User: What surface does this nanobody cover on its target, a DUF3240 domain-containing protein from Gammaproteobacteria?

Target: MNENPLVQLTLAYPRPAERQLLADLLEIDPDLAGFTTLHAEGHGHGFARASVQEQVSGRAERALLLAVLPEDSARRLVEGLRMRLPSPEIAYWMSPIIEFGRIVE

Starting nanobody: QVQLQESGGGLVQAGGSLRLSCAASGRTSSIIVMGWFRQAPGKEREFVAAILANGSVTKYVDSVKGRFTISRDNSKNTVYLEMNSLKPEDTAVYYCGAITPGSNSSNFEARFGYWGQGTQVTVSS

Expert: It covers a helical patch: the target's charged Arg75, Arg76, Glu79, Arg82 and Arg84, alongside Ile28, Gly80 and Met83. Numbering runs sequentially along each chain, without an antibody scheme. All structures and binding effects here are model predictions, and experiments might show otherwise.

User: Take that nanobody as the template. What about leucine in place of its Ile51, serine in place of Leu52 and glutamate in place of Ser56?

Expert: In CDR2, Ile51 grazes the target's Met83, Leu52 rests on Arg76, Glu79 and Gly80, and Ser56 hydrogen-bonds to the Ile28 backbone. Computed binding drops sharply, with no reliable pose. Lost packing or the added charge could be responsible.

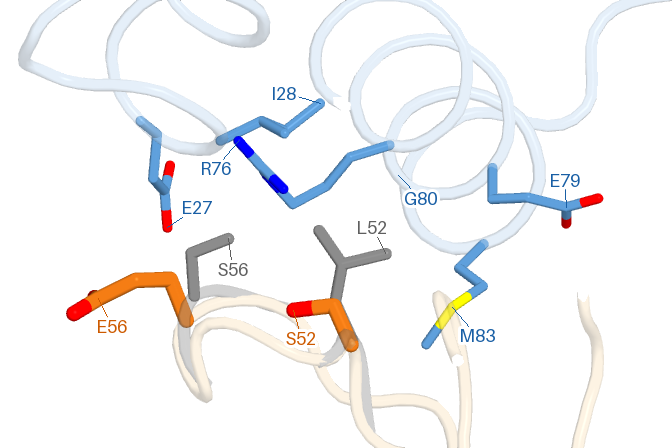
Serine 52 and glutamate 56 overlaid on the template's pose near target Ile28, Arg76 and Glu79, with old side chains gray, new ones orange and target residues blue. These views use one predicted model apiece and draw its polar contacts as dashes; the text goes by what most predictions agree on, which may be fewer bonds.

User: And histidine in place of Ile32, aspartate in place of Pro101 and glutamine in place of Arg111?

Expert: Ile32, in CDR1, lies against the target's Arg75 and Glu79. In CDR3, Pro101 meets Arg75, while Arg111 forms a salt bridge with Glu79 and lies against the like-charged Arg82. This variant is predicted to bind far more weakly. No dependable pose emerges, and no single edit can be blamed.

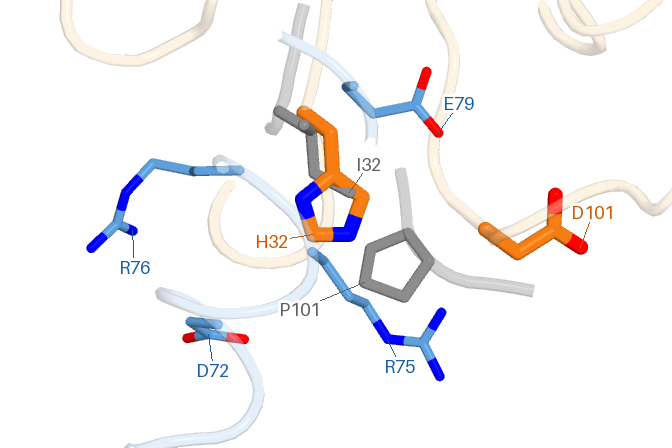
Histidine 32 and aspartate 101 with target Arg75 and Glu79.

User: What about just phenylalanine in place of Arg111?

Expert: That replaces the partner of the target's Glu79. It is predicted to be very harmful, leaving the pose uncertain. The salt bridge probably outweighs any repulsion from Arg82.

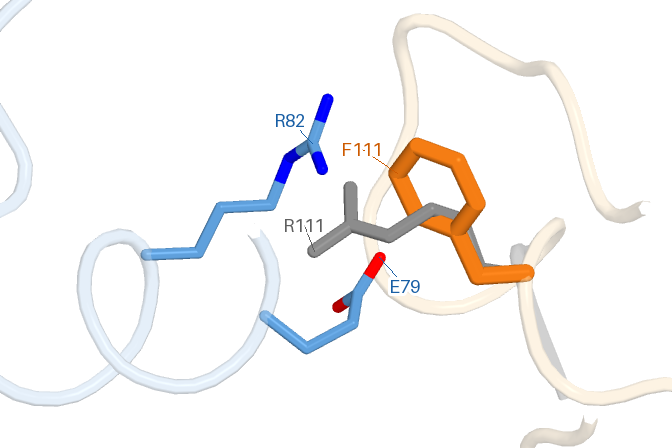
Phenylalanine 111 with target Glu79 and Arg82.

User: Alanine in place of Pro101?

Expert: The proline ring leans on the target's Arg75. Computed binding is essentially unchanged, so the template stays. Alanine only brushes Asp72 and Arg75, suggesting the ring contributes little.

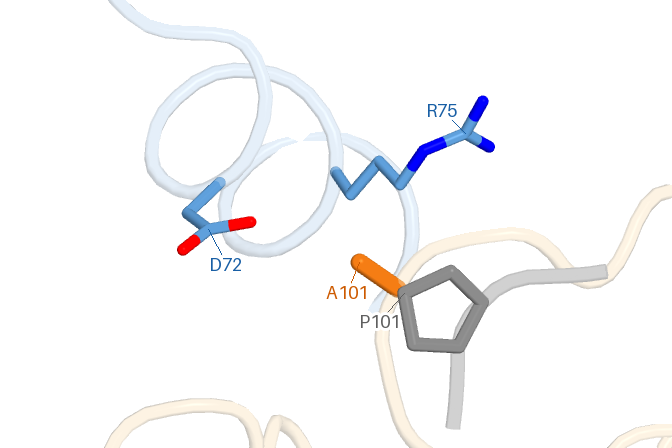
Alanine 101 with target Asp72 and Arg75.

User: Lysine in place of Ile99?

Expert: This CDR3 isoleucine sits against the target's Glu79. The variant scores below the template. Lysine still touches Glu79 but forms no salt bridge, so its charge may go uncompensated.

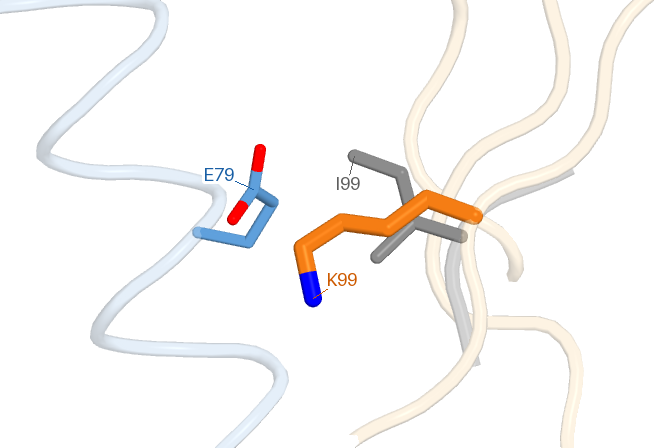
Lysine 99 with target Glu79.

User: Tyrosine in place of Leu52?

Expert: Leucine covers the target's Arg76, Glu79 and Gly80. Predicted binding falls steeply, and no convincing pose remains. Glycine lets a neighbor approach the helix closely, and the ring may be too large for that space.

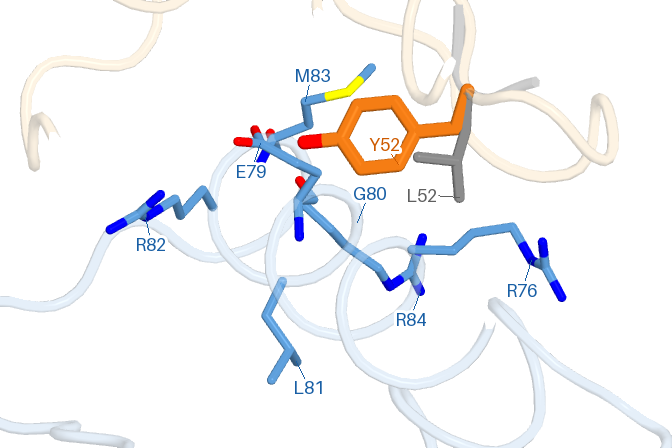
Tyrosine 52 overlaid on the template's pose near target Arg76, Glu79 and Gly80.

User: Leucine in place of Val33, alanine in place of Ser56 and asparagine in place of Val57?

Expert: Val33 contacts the target's Glu79 and Met83, Ser56 bonds to the Ile28 backbone, and Val57 nestles against Ile28, Met83 and Arg84. The variant scores far below the template, without a trustworthy pose. Crowding, the missing hydroxyl or polarity on a greasy patch could each contribute.

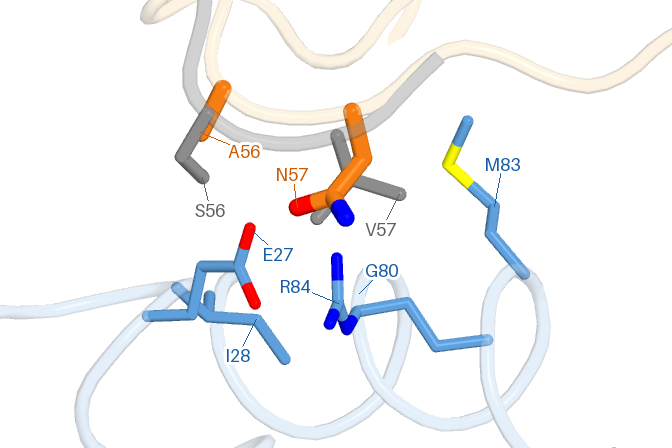
Asparagine 57 and alanine 56 with target Ile28, Met83 and Arg84.

User: Leucine in place of Ile32?

Expert: Isoleucine lies on the target's Arg75 and Glu79. The variant is predicted to bind more tightly and becomes the template. Leucine keeps both partners, while the nanobody's Lys59 and Ile99 loosen from Met83 and Glu79, respectively. Its different branching may fit better, though the contacts don't explain the gain.

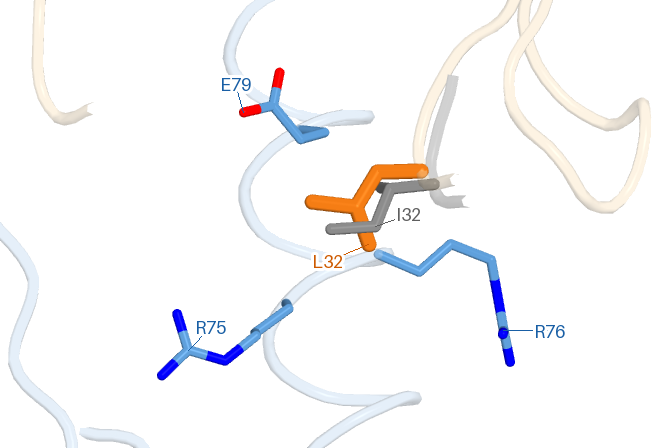
Leucine 32 with target Arg75, Arg76 and Glu79.

User: Aspartate in place of Asn104?

Expert: This CDR3 asparagine skims the target's Arg82 and Tyr92. The edit is predicted to be harmless, but brings no gain and isn't kept. Aspartate makes no lasting contact, consistent with a peripheral position.

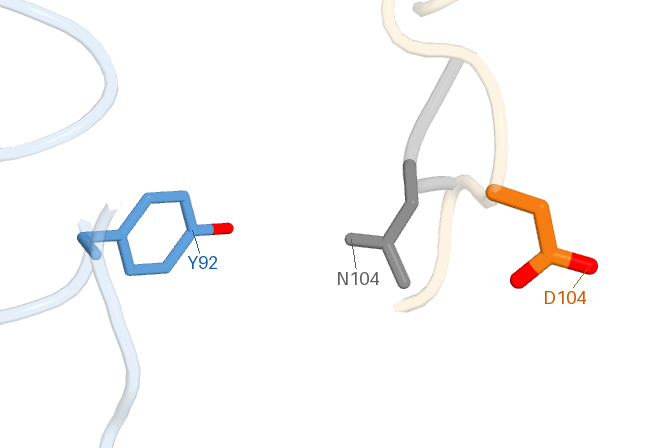
Aspartate 104 with target Tyr92.

User: How does tyrosine in place of Leu52 fare on this template?

Expert: Leucine now reaches the target's Met83 as well as Arg76, Glu79 and Gly80. Computed binding again goes far down, with no settled pose. The space still appears too tight for a ring.

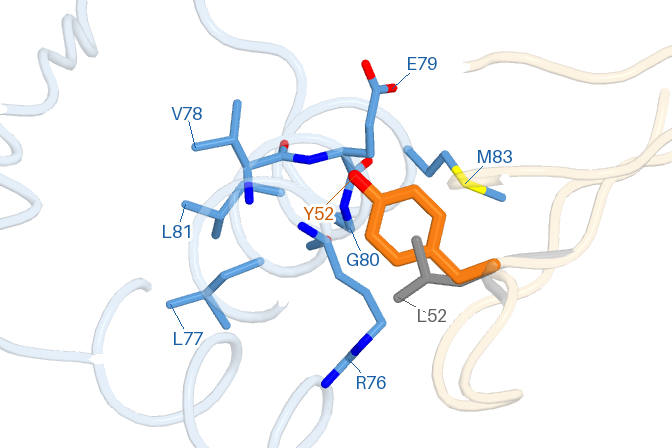
Tyrosine 52 overlaid on the template's pose near target Arg76, Gly80 and Met83.

User: Asparagine in place of Ile99?

Expert: Isoleucine now only grazes the target's Glu79. The variant is predicted to bind more weakly. Asparagine has no stable contact with the target; perhaps a nonpolar side chain here helps support the loop.

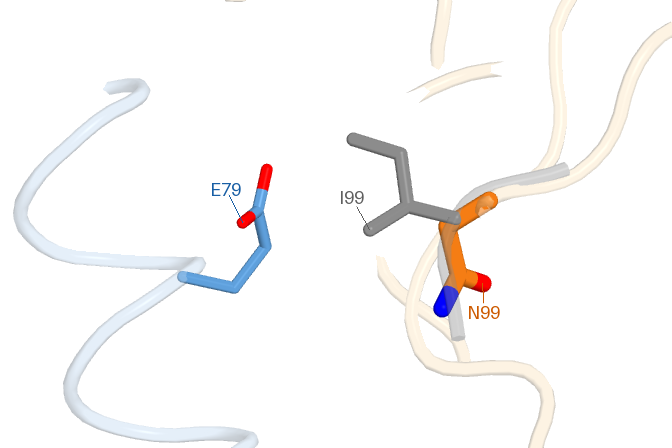
Asparagine 99 with target Glu79.

User: Tyrosine in place of Leu32, alanine in place of Ile51 and proline in place of Ile99?

Expert: Leu32 rests on the target's Arg75 and Glu79, while Ile51 brushes Met83 and Ile99 brushes Glu79. Together the edits are predicted to be very harmful. Tyrosine adds Arg76 and a hydrogen bond to Asp72, and alanine still grazes Met83, but the new proline makes no steady contact and Pro101 leaves Arg75. A distorted CDR3 might outweigh the new bond.

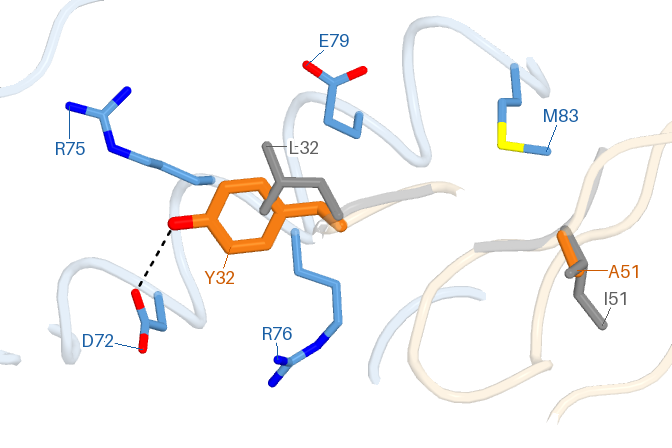
Tyrosine 32 and alanine 51 with target Asp72, Arg75 and Met83.

User: Tyrosine in place of Arg111?

Expert: Arginine still pairs with the target's Glu79, beside Arg82. Computed binding plunges, and the pose becomes unreliable. A ring, even with a hydroxyl, apparently cannot stand in for the charge.

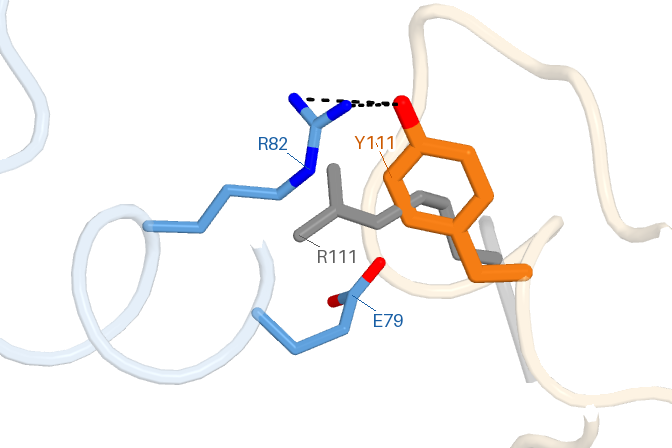
Tyrosine 111 with target Glu79 and Arg82.

User: Glutamate in place of Ile99?

Expert: Isoleucine makes only light contact with the target's Glu79. This variant scores far below the template. Glutamate presses against Glu79, while the nanobody's Pro101 loses Arg75 and its Phe108 loses Met83. Repulsion between the acids probably displaces CDR3.

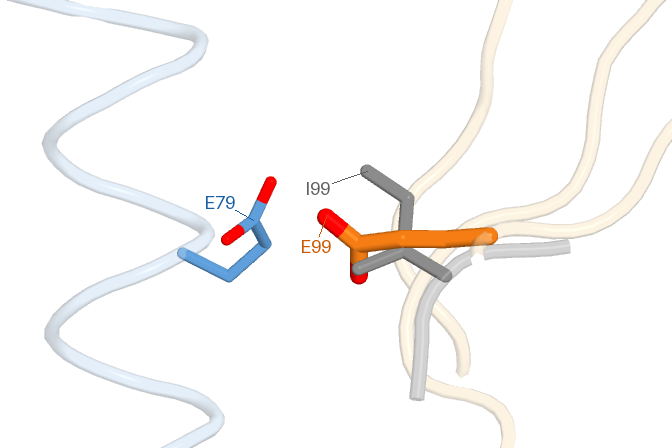
Glutamate 99 with target Glu79.

User: Aspartate in place of Asn54?

Expert: This CDR2 asparagine hydrogen-bonds to the target's Ile28 backbone and touches Arg76. Computed binding goes down. Aspartate merely grazes Ile28, and the nanobody's Ser56 loses its hold there too. The likely reason is that aspartate cannot donate a hydrogen bond to a backbone carbonyl.

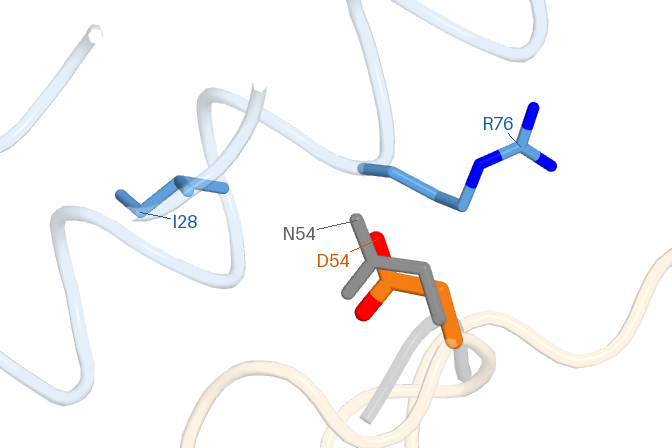
Aspartate 54 with target Ile28 and Arg76.

User: Serine in place of Ala53?

Expert: This CDR2 alanine has no consistent target contact. The edit is predicted to be helpful and joins Leu32 in the template. Serine lightly touches the target's Arg76, hardly enough to explain the gain; its hydroxyl may steady the loop.

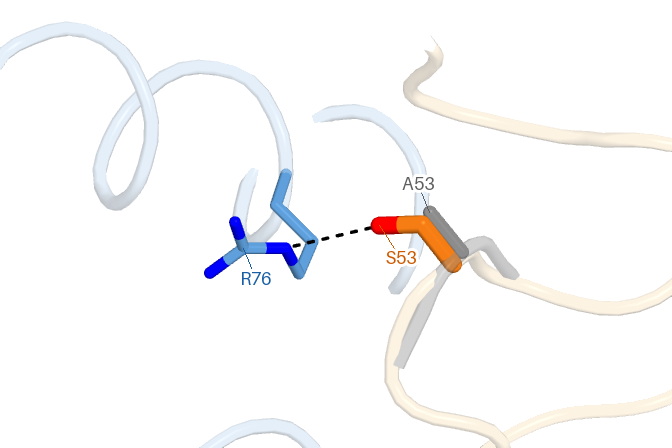
Serine 53 with target Arg76.

User: Valine in place of Leu52?

Expert: Leucine spans the target's Arg76, Glu79, Gly80 and Met83. The variant is predicted to bind much more weakly. Valine keeps only Arg76 and Met83, although the nanobody's Val57 gains Ile28 and its Ile99 gains Glu79. Valine seems too short where tyrosine seems too bulky.

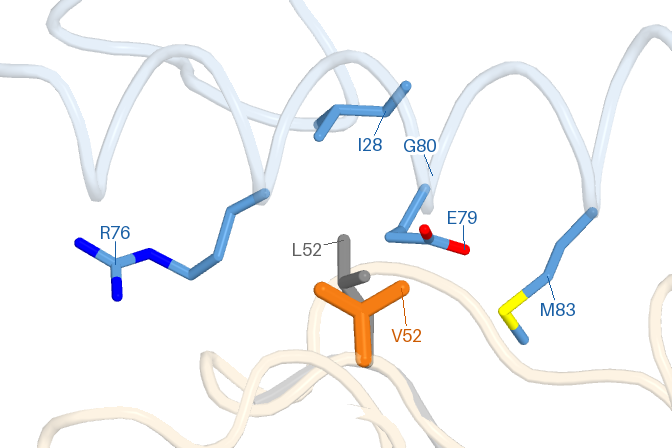
Valine 52 with target Arg76, Glu79, Gly80 and Met83.

User: Alanine in place of Val33, valine in place of Ile99 and arginine in place of Asn104?

Expert: Val33 meets the target's Glu79 and Met83, Ile99 skims Glu79, and Asn104 skims Arg82 and Tyr92. Computed binding goes up, and all three edits are kept. Ala33 and Arg104 make no lasting contact, but Val99 settles on Glu79. The nanobody's Phe108 gains Glu79 and Arg82, and its Val57 gains Ile28. Smaller side chains may let the loops seat closer, though no edit can be credited alone.

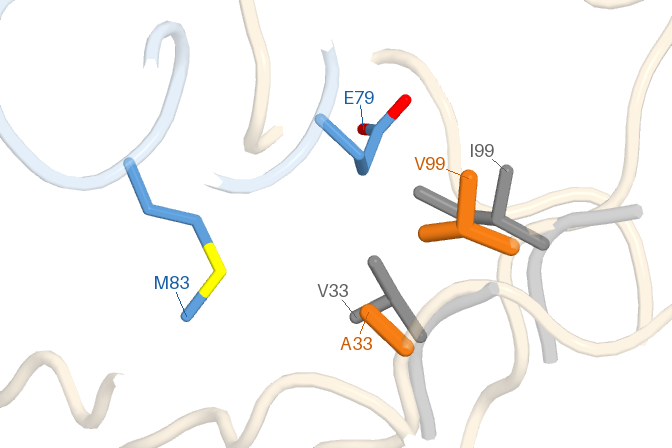
Alanine 33 and valine 99 with target Glu79 and Met83.

User: Which design is best overall?

Expert: That last variant, carrying Leu32, Ala33, Ser53, Val99 and Arg104. It is predicted to bind far more tightly than the start, with a moderately confident interface.

Final nanobody: QVQLQESGGGLVQAGGSLRLSCAASGRTSSILAMGWFRQAPGKEREFVAAILSNGSVTKYVDSVKGRFTISRDNSKNTVYLEMNSLKPEDTAVYYCGAVTPGSRSSNFEARFGYWGQGTQVTVSS

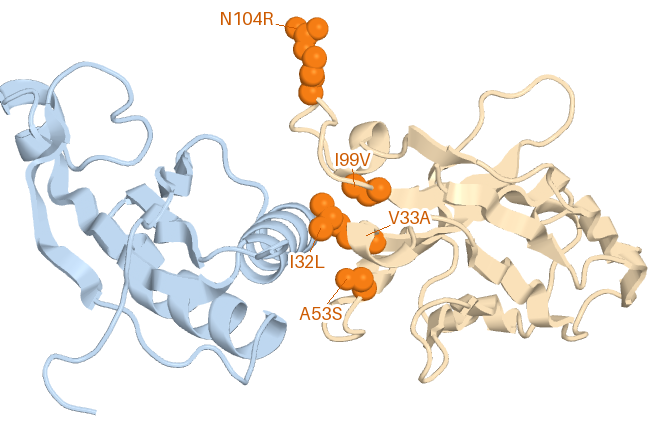
The final complex, target pale blue and nanobody pale orange, with side chains that differ from the start as orange spheres.

User: What does this target want from a binder?

Expert: The predictions favor leucine at nanobody position 52, fitted over the target's Gly80, and arginine at 111, paired with Glu79. They favor hydrogen-bond donors, Asn54 and Ser56, at the target's Ile28 backbone, and nonpolar packing from Leu32 on Arg75 and Glu79 and from Val57 and Phe108 around Met83. Serine is preferred to alanine at 53, and a compact nonpolar residue suits 99, while 101 and 104 look more tolerant. They disfavor tyrosine or valine at 52, aromatic rings at 111, aspartate at 54, and polar or charged residues at 99, especially an acid facing Glu79.